User: What is the target here, and what does the binder start from?

Model: The target is MraZ, a transcriptional regulator from Bacteroidota; the sequence shown may be one domain of it.

Target sequence: MTGFLGEYEATLDAKGRFLLPTGFRKQLGEADSHQFVLNRGFEKCLSLYPMSEWMPLFEQLKKLNDFDPQVRAFKRYFLAGATLVELDSASRILLPKHLMEYAGLSRDIVLAANTNKIEIWDKQKYQALFDNFSAEAFSQLASKVMGGDQP

The binder is a 67-residue helical miniprotein.

Starting design: SEEELNDFVSQVMKVGEKYGAPEQAAPALMHALEQGNVEQMFEGLSKSADLTDEEKRELAEVYRAAQ

The two are predicted to dock like this:
Amino acid sequence: MTGFLGEYEATLDAKGRFLLPTGFRKQLGEADSHQFVLNRGFEKCLSLYPMSEWMPLFEQLKKLNDFDPQVRAFKRYFLAGATLVELDSASRILLPKHLMEYAGLSRDIVLAANTNKIEIWDKQKYQALFDNFSAEAFSQLASKVMGGDQP
Amino acid sequence: SEEELNDFVSQVMKVGEKYGAPEQAAPALMHALEQGNVEQMFEGLSKSADLTDEEKRELAEVYRAAQ
């Protein structure tokens, strides 16, 4: 069985690094302990794939007909954003600036499992996904965060 | 089939170009590719918040043609 479970908050440092949460690190197989592919997500987020999940997708792309101009356009957009990233010795990942800009990331981010990958979202944007269903609860939570010194 | 997948990818990218946003269509197709078949790819695209209702309607026509 492959796949990720869970949702974790993290903080980007000044260089754009974040600590990969222990919960996700424990879910990795030995072969995926340090290498990932980072790419633009379907929505305004980033997709972080373990290499073992990326390779099957890459193999599917190779089967597409490169003589088709639309296939070439798709591959250009898809692959141009894809970046190999590795955990450093402190289990941190560095996000390239252009991908942080794509996703609109600020200091506070959320890492959310999505089957065979981890999505990286700006925390405020991620919370806003749920506002369509619970605006009053979100407003109350935001008021608590904004109204107090950090306890 | 490989031909059906290629045609689906080609037509989705054409819709993205038609509405001036191929860079939005490509990430959506990437997410859909994770589904592994055309039906699941269409379902993923139909849920996109980045696509307009017009884009979704044209994609529905592409999906029906791929059947």

The poses and the effects on binding are all computed; plausible as they are, none has been measured.

User: How does the starting design sit on the target?

Model: The modelling gives it no placement that can be trusted, so no contact can be assigned to any of its residues. It is the first incumbent: each variant is compared with the best design so far and replaces it only if predicted to bind better.

User: Start with L5F/E34D/L45M, one edit in each helix. Would the binder bind better or worse?

Model: Worse, by prediction, so the incumbent stays. L5F adds an aromatic ring in helix 1, E34D shortens an acid in helix 2, and L45M swaps one greasy side chain for another in helix 3. Neither design has a reliable pose, so contacts can't explain the drop or say which edit matters.

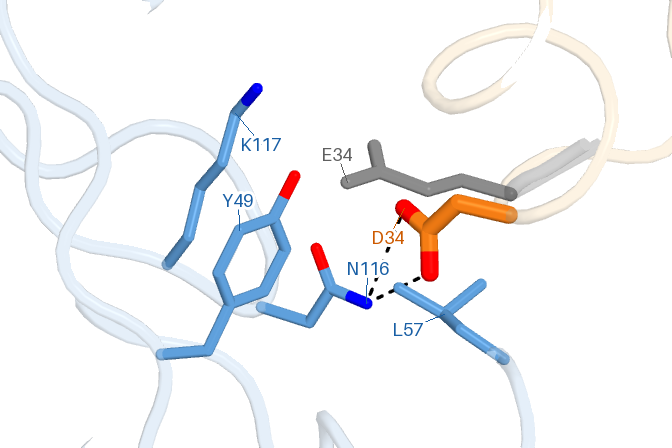
Close-up of E34D, with the old side chain gray, the new one orange and target residues Y49, L57, N116 and K117 blue. Throughout, dashed lines are the polar contacts of just the one model drawn; the text goes by what most predictions agree on, which may be fewer bonds.

User: Now A28K/M30A, both in helix 2. Which better describes this variant: a stronger binder than the incumbent, or a weaker one?

Model: A weaker one, the model expects, and it is dropped. A28K puts a long, charged side chain where a small one was, while M30A trims a large hydrophobic one. The pose is still unsettled; one possible reason is that the variant gives up greasy surface and gains a charge that needs a partner.

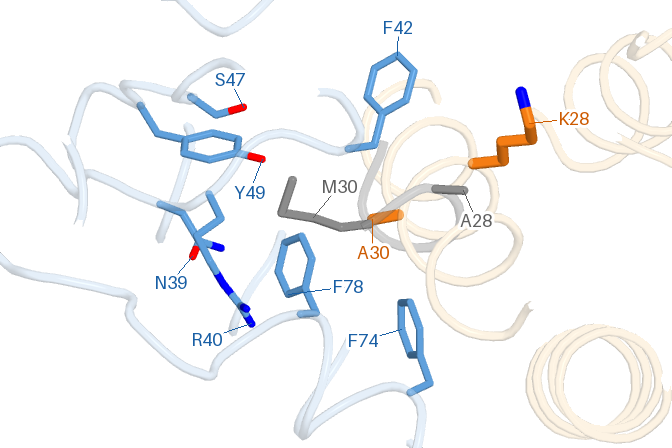
Close-up of A28K and M30A, with target residues N39, R40, F42, S47, Y49, F74 and F78.

User: Is S10D/E23R/D50L likely to strengthen binding? That covers helix 1, helix 2 and a loop.

Model: No, it probably weakens it, and the incumbent holds. S10D adds a negative charge, E23R reverses one, and D50L replaces an acid with a hydrophobic residue. So much change in charge could upset the fit, but without a dependable pose that is only a guess.

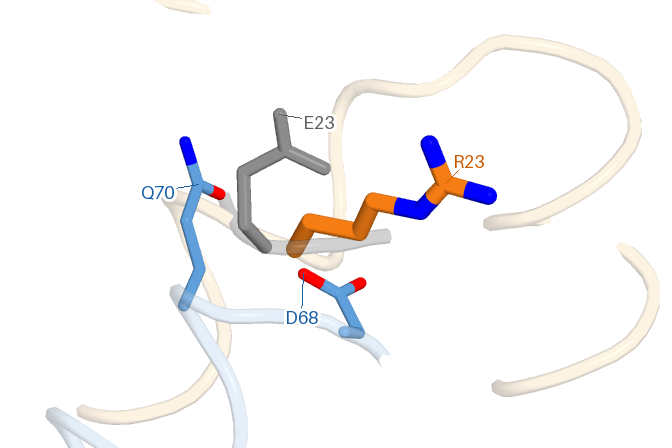
Close-up of E23R, with the old binder laid onto the new pose and target residues D68 and Q70 drawn.

User: Would the binder bind better or worse after E17D/L33Y/E34D?

Model: Worse, apparently, in the predictions, so nothing carries forward. E17D, in helix 1, and E34D, in helix 2, keep their charge on shorter side chains. L33Y, also in helix 2, adds a ring and a hydroxyl. Perhaps the larger Y33 fits poorly, but no contacts are available to test that.

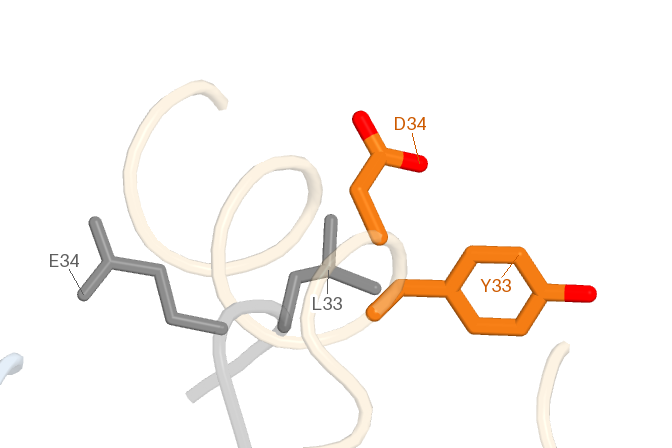
Close-up of L33Y and E34D, with the old binder laid onto the new pose and no target residue close enough to be drawn.

User: What about E17N/E34W: a stronger binder than the incumbent, or a weaker one?

Model: A weaker one, as modelled, and it is set aside. Both edits remove a negative charge: N17 stays polar, while W34 is large and aromatic. Losing two acids may matter, since the target has basic residues they could pair with, though no trusted contact shows such a pairing here.

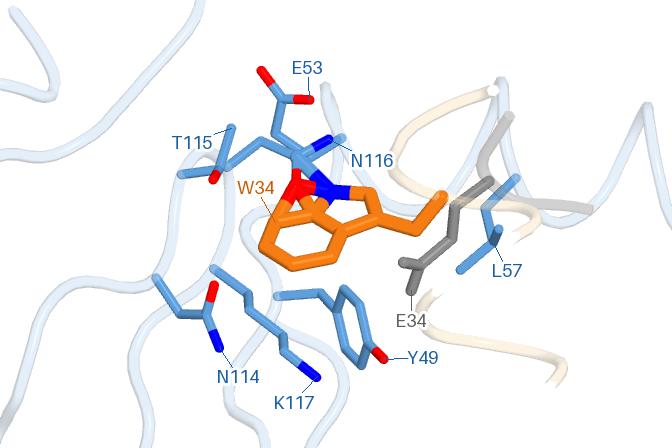
Close-up of E34W, with target residues Y49, E53, L57, N114, T115, N116 and K117.

User: Is V9L/E17N/A28K likely to strengthen binding?

Model: No, it is predicted to weaken it, and the incumbent is unchanged. V9L is a mild change between aliphatic residues in helix 1. E17N removes a charge and A28K adds one, so the binder becomes more positive at two places. That may count against it, but the edits can't be separated.

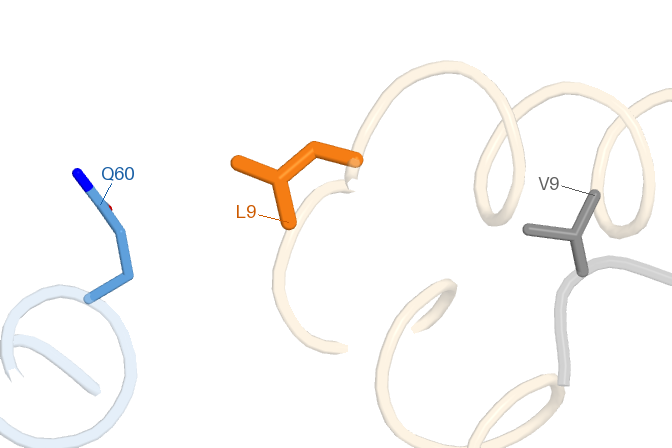
Close-up of V9L, with the old binder laid onto the new pose and target residue Q60 drawn.

User: And N6K/A28K/L29V: would the binder bind better or worse?

Model: Worse, according to the model, so the incumbent remains. N6K, in helix 1, and A28K, in helix 2, bring in two positive charges, and L29V trims a hydrophobic side chain. The lost greasy bulk or the added charge could be responsible; the contacts, being unresolved, don't say.

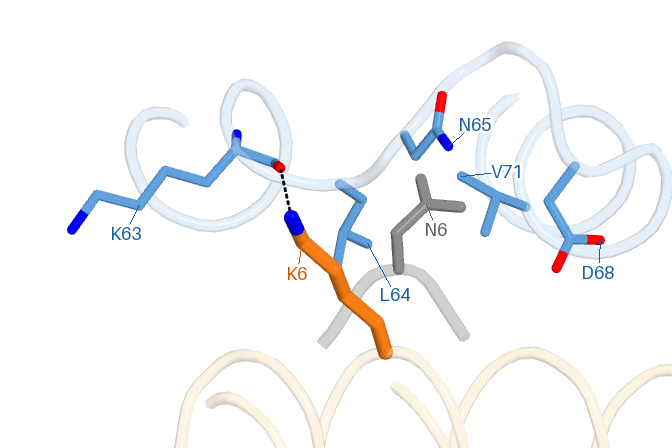
Close-up of N6K, with target residues K63, L64, N65, D68 and V71.

User: L5Y/A26F/S48F puts an aromatic residue in helix 1, helix 2 and a loop. Does that make a stronger binder or a weaker one?

Model: A weaker one, by prediction, and it isn't kept. Extra rings offer more hydrophobic surface, but they also need space. Crowding is a fair suspicion, above all at A26, where the original side chain is tiny. No reliable pose confirms it.

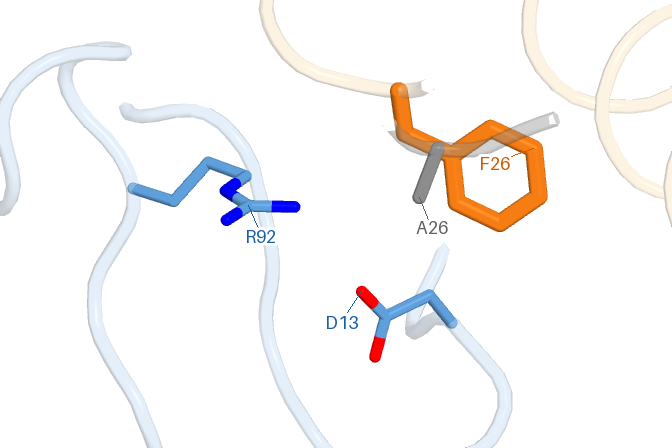
Close-up of A26F, with the old binder laid onto the new pose and target residues D13 and R92 drawn.

User: Is E23D/A28Q/M30N likely to strengthen binding? All three are in helix 2.

Model: No, the predictions point to weaker binding, and the incumbent stays. E23D keeps the charge but shortens the side chain, while A28Q and M30N make the helix more polar. That polarity may suit the surface poorly, though there is no settled interface to check.

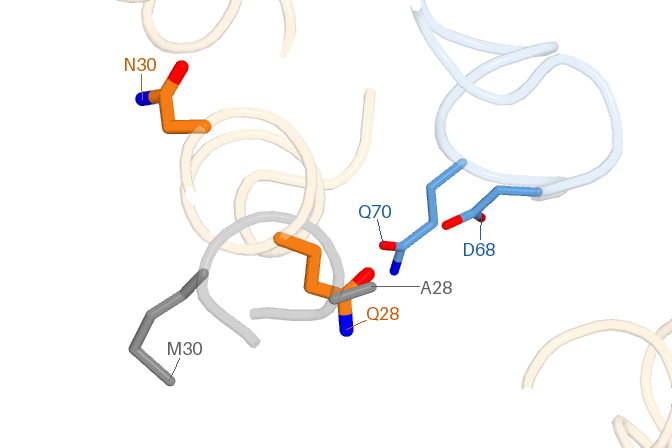
Close-up of A28Q and M30N, with the old binder laid onto the new pose and target residues D68 and Q70 drawn.

User: Would the binder bind better or worse after E17T/E23V/A26V?

Model: Worse, the modelling suggests, so it is discarded. E17T and E23V remove acids from helices 1 and 2, and A26V adds a little branched bulk. Lost negative charge is again a possible cause, but no contact supports it directly.

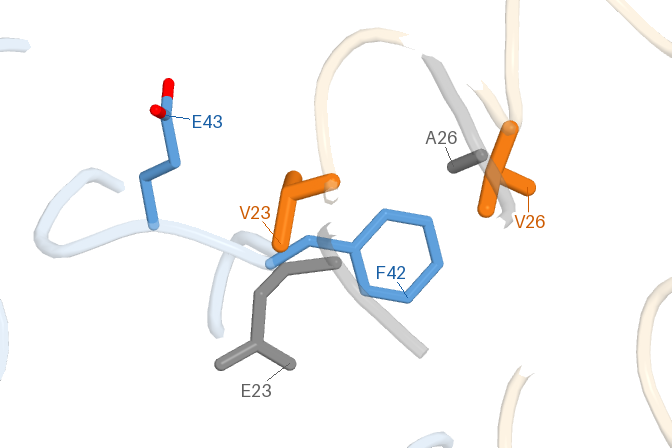
Close-up of E23V and A26V, with the old binder laid onto the new pose and target residues F42 and E43 drawn.

User: Next is P27I/A28M/M30G, again all in helix 2. A stronger binder than the incumbent, or a weaker one?

Model: A stronger one, as predicted, and it becomes the new incumbent. It also has a pose worth reading. M28 lies against the target's F42; I27 makes only light contact with R40, G41, F42, F78 and Y102, and G30 only grazes L57, F74 and F78. A flexible, greasy methionine plausibly suits an aromatic ring, but the three edits arrive together, so none earns the credit alone.

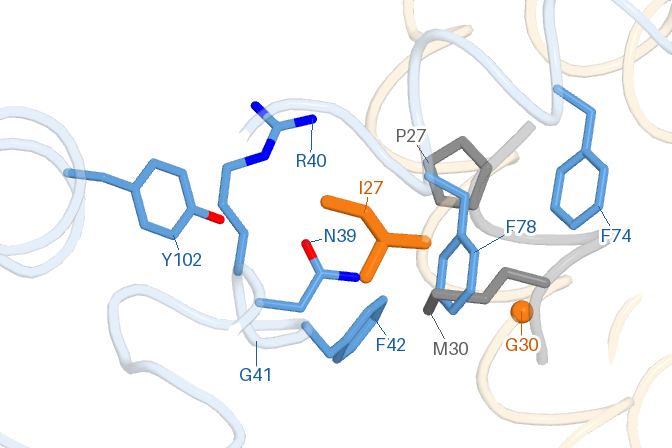
Close-up of P27I and M30G, with target residues N39, R40, G41, F42, F74, F78 and Y102.

User: From that incumbent, is N6K/L29Q likely to strengthen binding?

Model: No, it is expected to weaken it greatly, so the incumbent stands. In the incumbent, N6's side chain hydrogen-bonds to the backbone of N65 and to D68 on the target, and L29 sits against F74. The variant has no dependable pose, so none of this can be counted on. Polar Q29 is probably a poorer match for F74's ring than leucine.

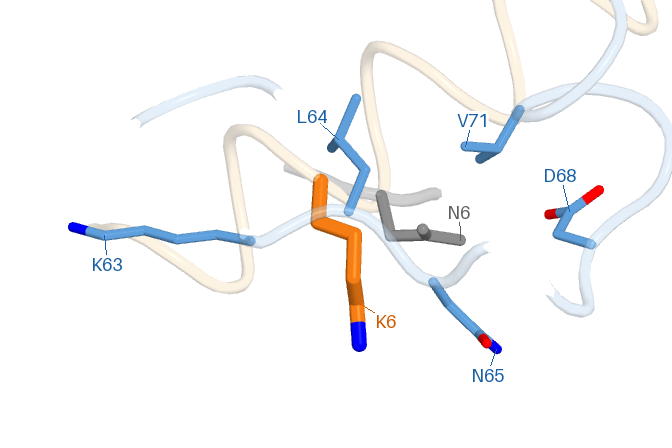
Close-up of N6K, with the variant laid onto the earlier design's pose and target residues K63, L64, N65, D68 and V71 drawn.

User: H31N/E34Q/G44A changes helix 2 twice and helix 3 once. Better or worse binding?

Model: Better, by prediction, and the variant takes over as incumbent. H31 only skims F78 and K117. N31's side chain hydrogen-bonds to the backbone of R40 and to S47 and K117, and it rests against G41 and F42. E34 gives up a salt bridge with K117 and contact with L57, while Q34 keeps Y49 and the hydrogen bond to N116. Position 44 touches nothing steadily before or after. The gains at N31 probably outweigh the lost salt bridge.

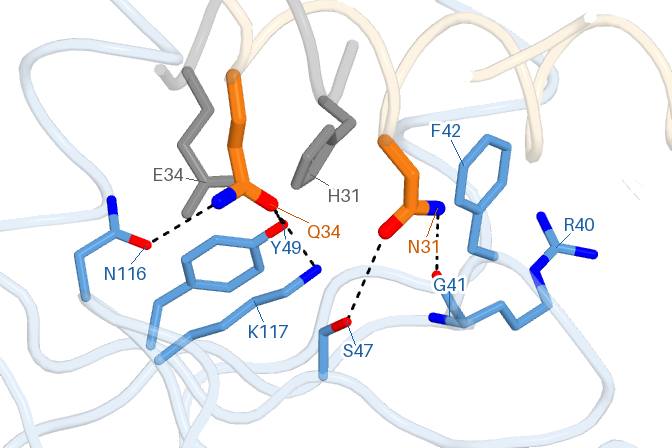
Close-up of H31N and E34Q, with target residues R40, G41, F42, S47, Y49, N116 and K117.

User: What of L5V/M13N/P22Y: a stronger binder or a weaker one?

Model: A much weaker one, in the model, and it goes no further. The incumbent has L5 against L64, M13 against Q70, A73 and F74, and P22 against Y77. The variant loses its trustworthy pose. Exchanging greasy M13 for polar asparagine beside A73 and F74 is a likely contributor, though not an isolated one.

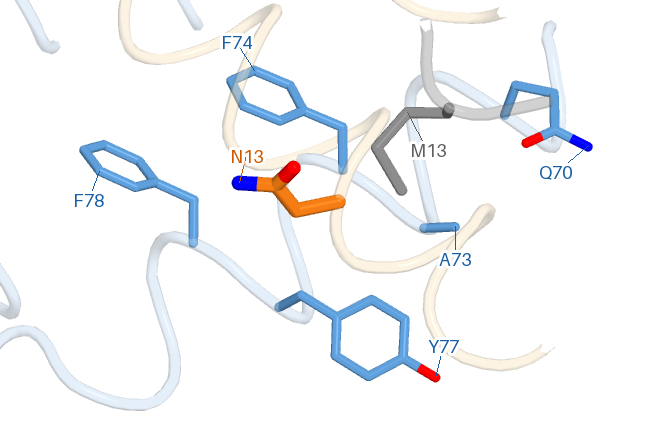
Close-up of M13N, with the variant laid onto the earlier design's pose and target residues Q70, A73, F74, Y77 and F78 drawn.

User: Is E17W/L29R/Q34R likely to strengthen binding?

Model: No, it probably weakens it severely, and the incumbent is kept. E17 hydrogen-bonds to Q70, L29 sits against F74, and Q34 contacts Y49 and hydrogen-bonds to N116. No confident pose survives the edits. L29R puts a charge where a hydrophobic side chain met a ring, which likely hurts.

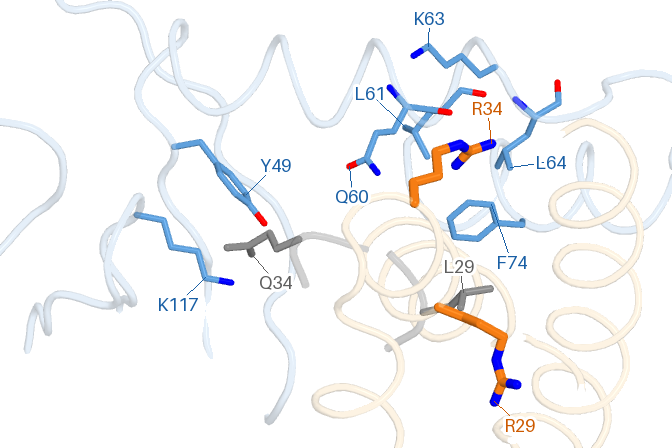
Close-up of L29R and Q34R, with the variant laid onto the earlier design's pose and target residues Y49, Q60, L61, K63, L64, F74 and K117 drawn.

User: Would E2Y/N6T/G30L bind better or worse?

Model: Far worse, the predictions say, so the incumbent remains. E2 lies along K63, N6 holds N65 through contact and a hydrogen bond to its backbone, and G30 just brushes L57, F74 and F78. The pose is lost in the variant. Leucine at 30 may simply be too big for a spot that glycine already fills closely.

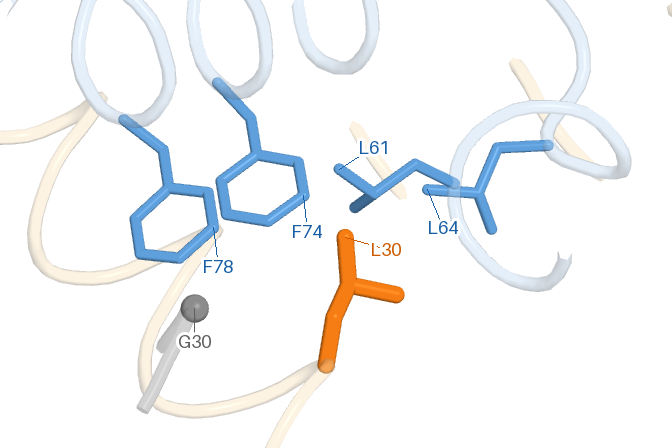
Close-up of G30L, with the variant laid onto the earlier design's pose and target residues L61, L64, F74 and F78 drawn.

User: And L5I/A25L, in helices 1 and 2: a stronger binder than the incumbent, or a weaker one?

Model: A much stronger one, as computed, and it becomes the incumbent. The direct contacts don't explain why: I5 touches L64 more lightly than L5 does, and position 25 has no steady contact either way. Elsewhere, L33's backbone gains a hydrogen bond to Q60 and S48 comes to rest against the target's F42, while Q34 loses Y49. A small shift in how the binder sits is possible, but neither edit can be credited alone.

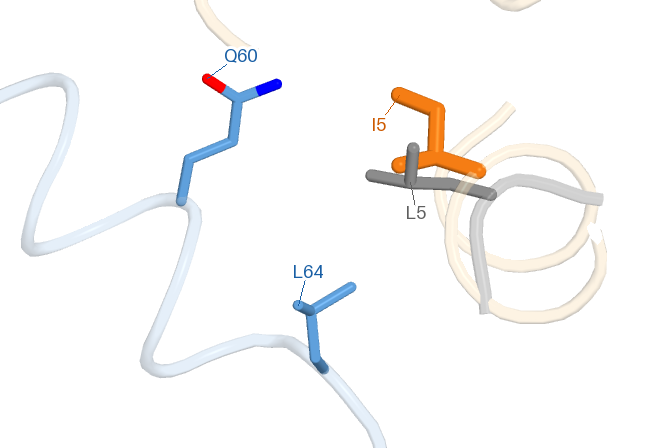
Close-up of L5I, with target residues Q60 and L64.

User: Which design is best overall, then?

Model: That last variant, predicted to bind far better than the start and with a confident modelled interface. It carries L5I, A25L, P27I, A28M, M30G, H31N, E34Q and G44A.

Final design: SEEEINDFVSQVMKVGEKYGAPEQLAIMLGNALQQGNVEQMFEALSKSADLTDEEKRELAEVYRAAQ

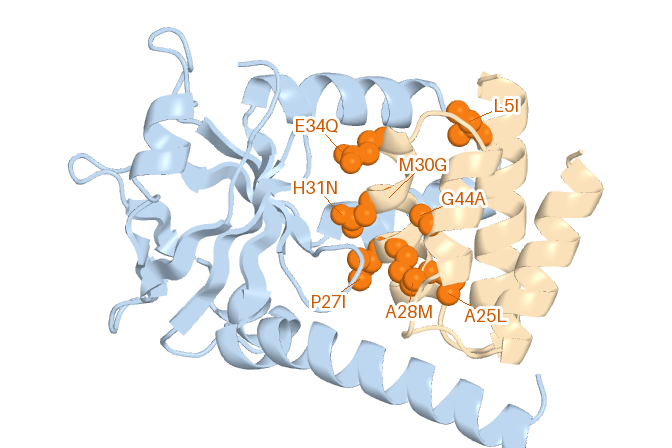
The whole final complex, with the target pale blue, the binder pale orange and the side chains that differ from the start shown as orange spheres.

User: What does this target want from a binder?

Model: The predictions favor two helices that set greasy side chains against the target's aromatic residues, with polar ones placed around them.

In helix 2, M28 meets F42, L29 meets F74, and L33 covers L57, Q60 and L61. Lysine and glutamine at 28 appear only in weaker variants, as do valine, glutamine and arginine at 29, always alongside other edits. A26 fits against F74 and Y77, and bulkier replacements there do no better. Position 30 seems to favor glycine, with leucine a likely misfit. N31 is the best polar anchor, reaching R40's backbone, S47 and K117. E23 forms a salt bridge with R40, which argues for keeping a glutamate there.

In helix 1, M13 covers Q70, A73, F74 and Y77, so a hydrophobic side chain looks right. N6 hydrogen-bonds to N65's backbone, and neither lysine nor threonine replaces it successfully. E2 pairs with K63, S10 hydrogen-bonds to D68, and E17 to Q70; every replacement tried at these three comes in a weaker variant. At 5, isoleucine appears in the best design, while aromatics and valine appear in weaker ones, but its contact is slight.

Avoid polar or charged side chains facing F42 and F74, bulk at 26 and 30, and the loss of acids facing K63 and R40. Because the edits came in groups, these remain leanings, each worth testing by itself.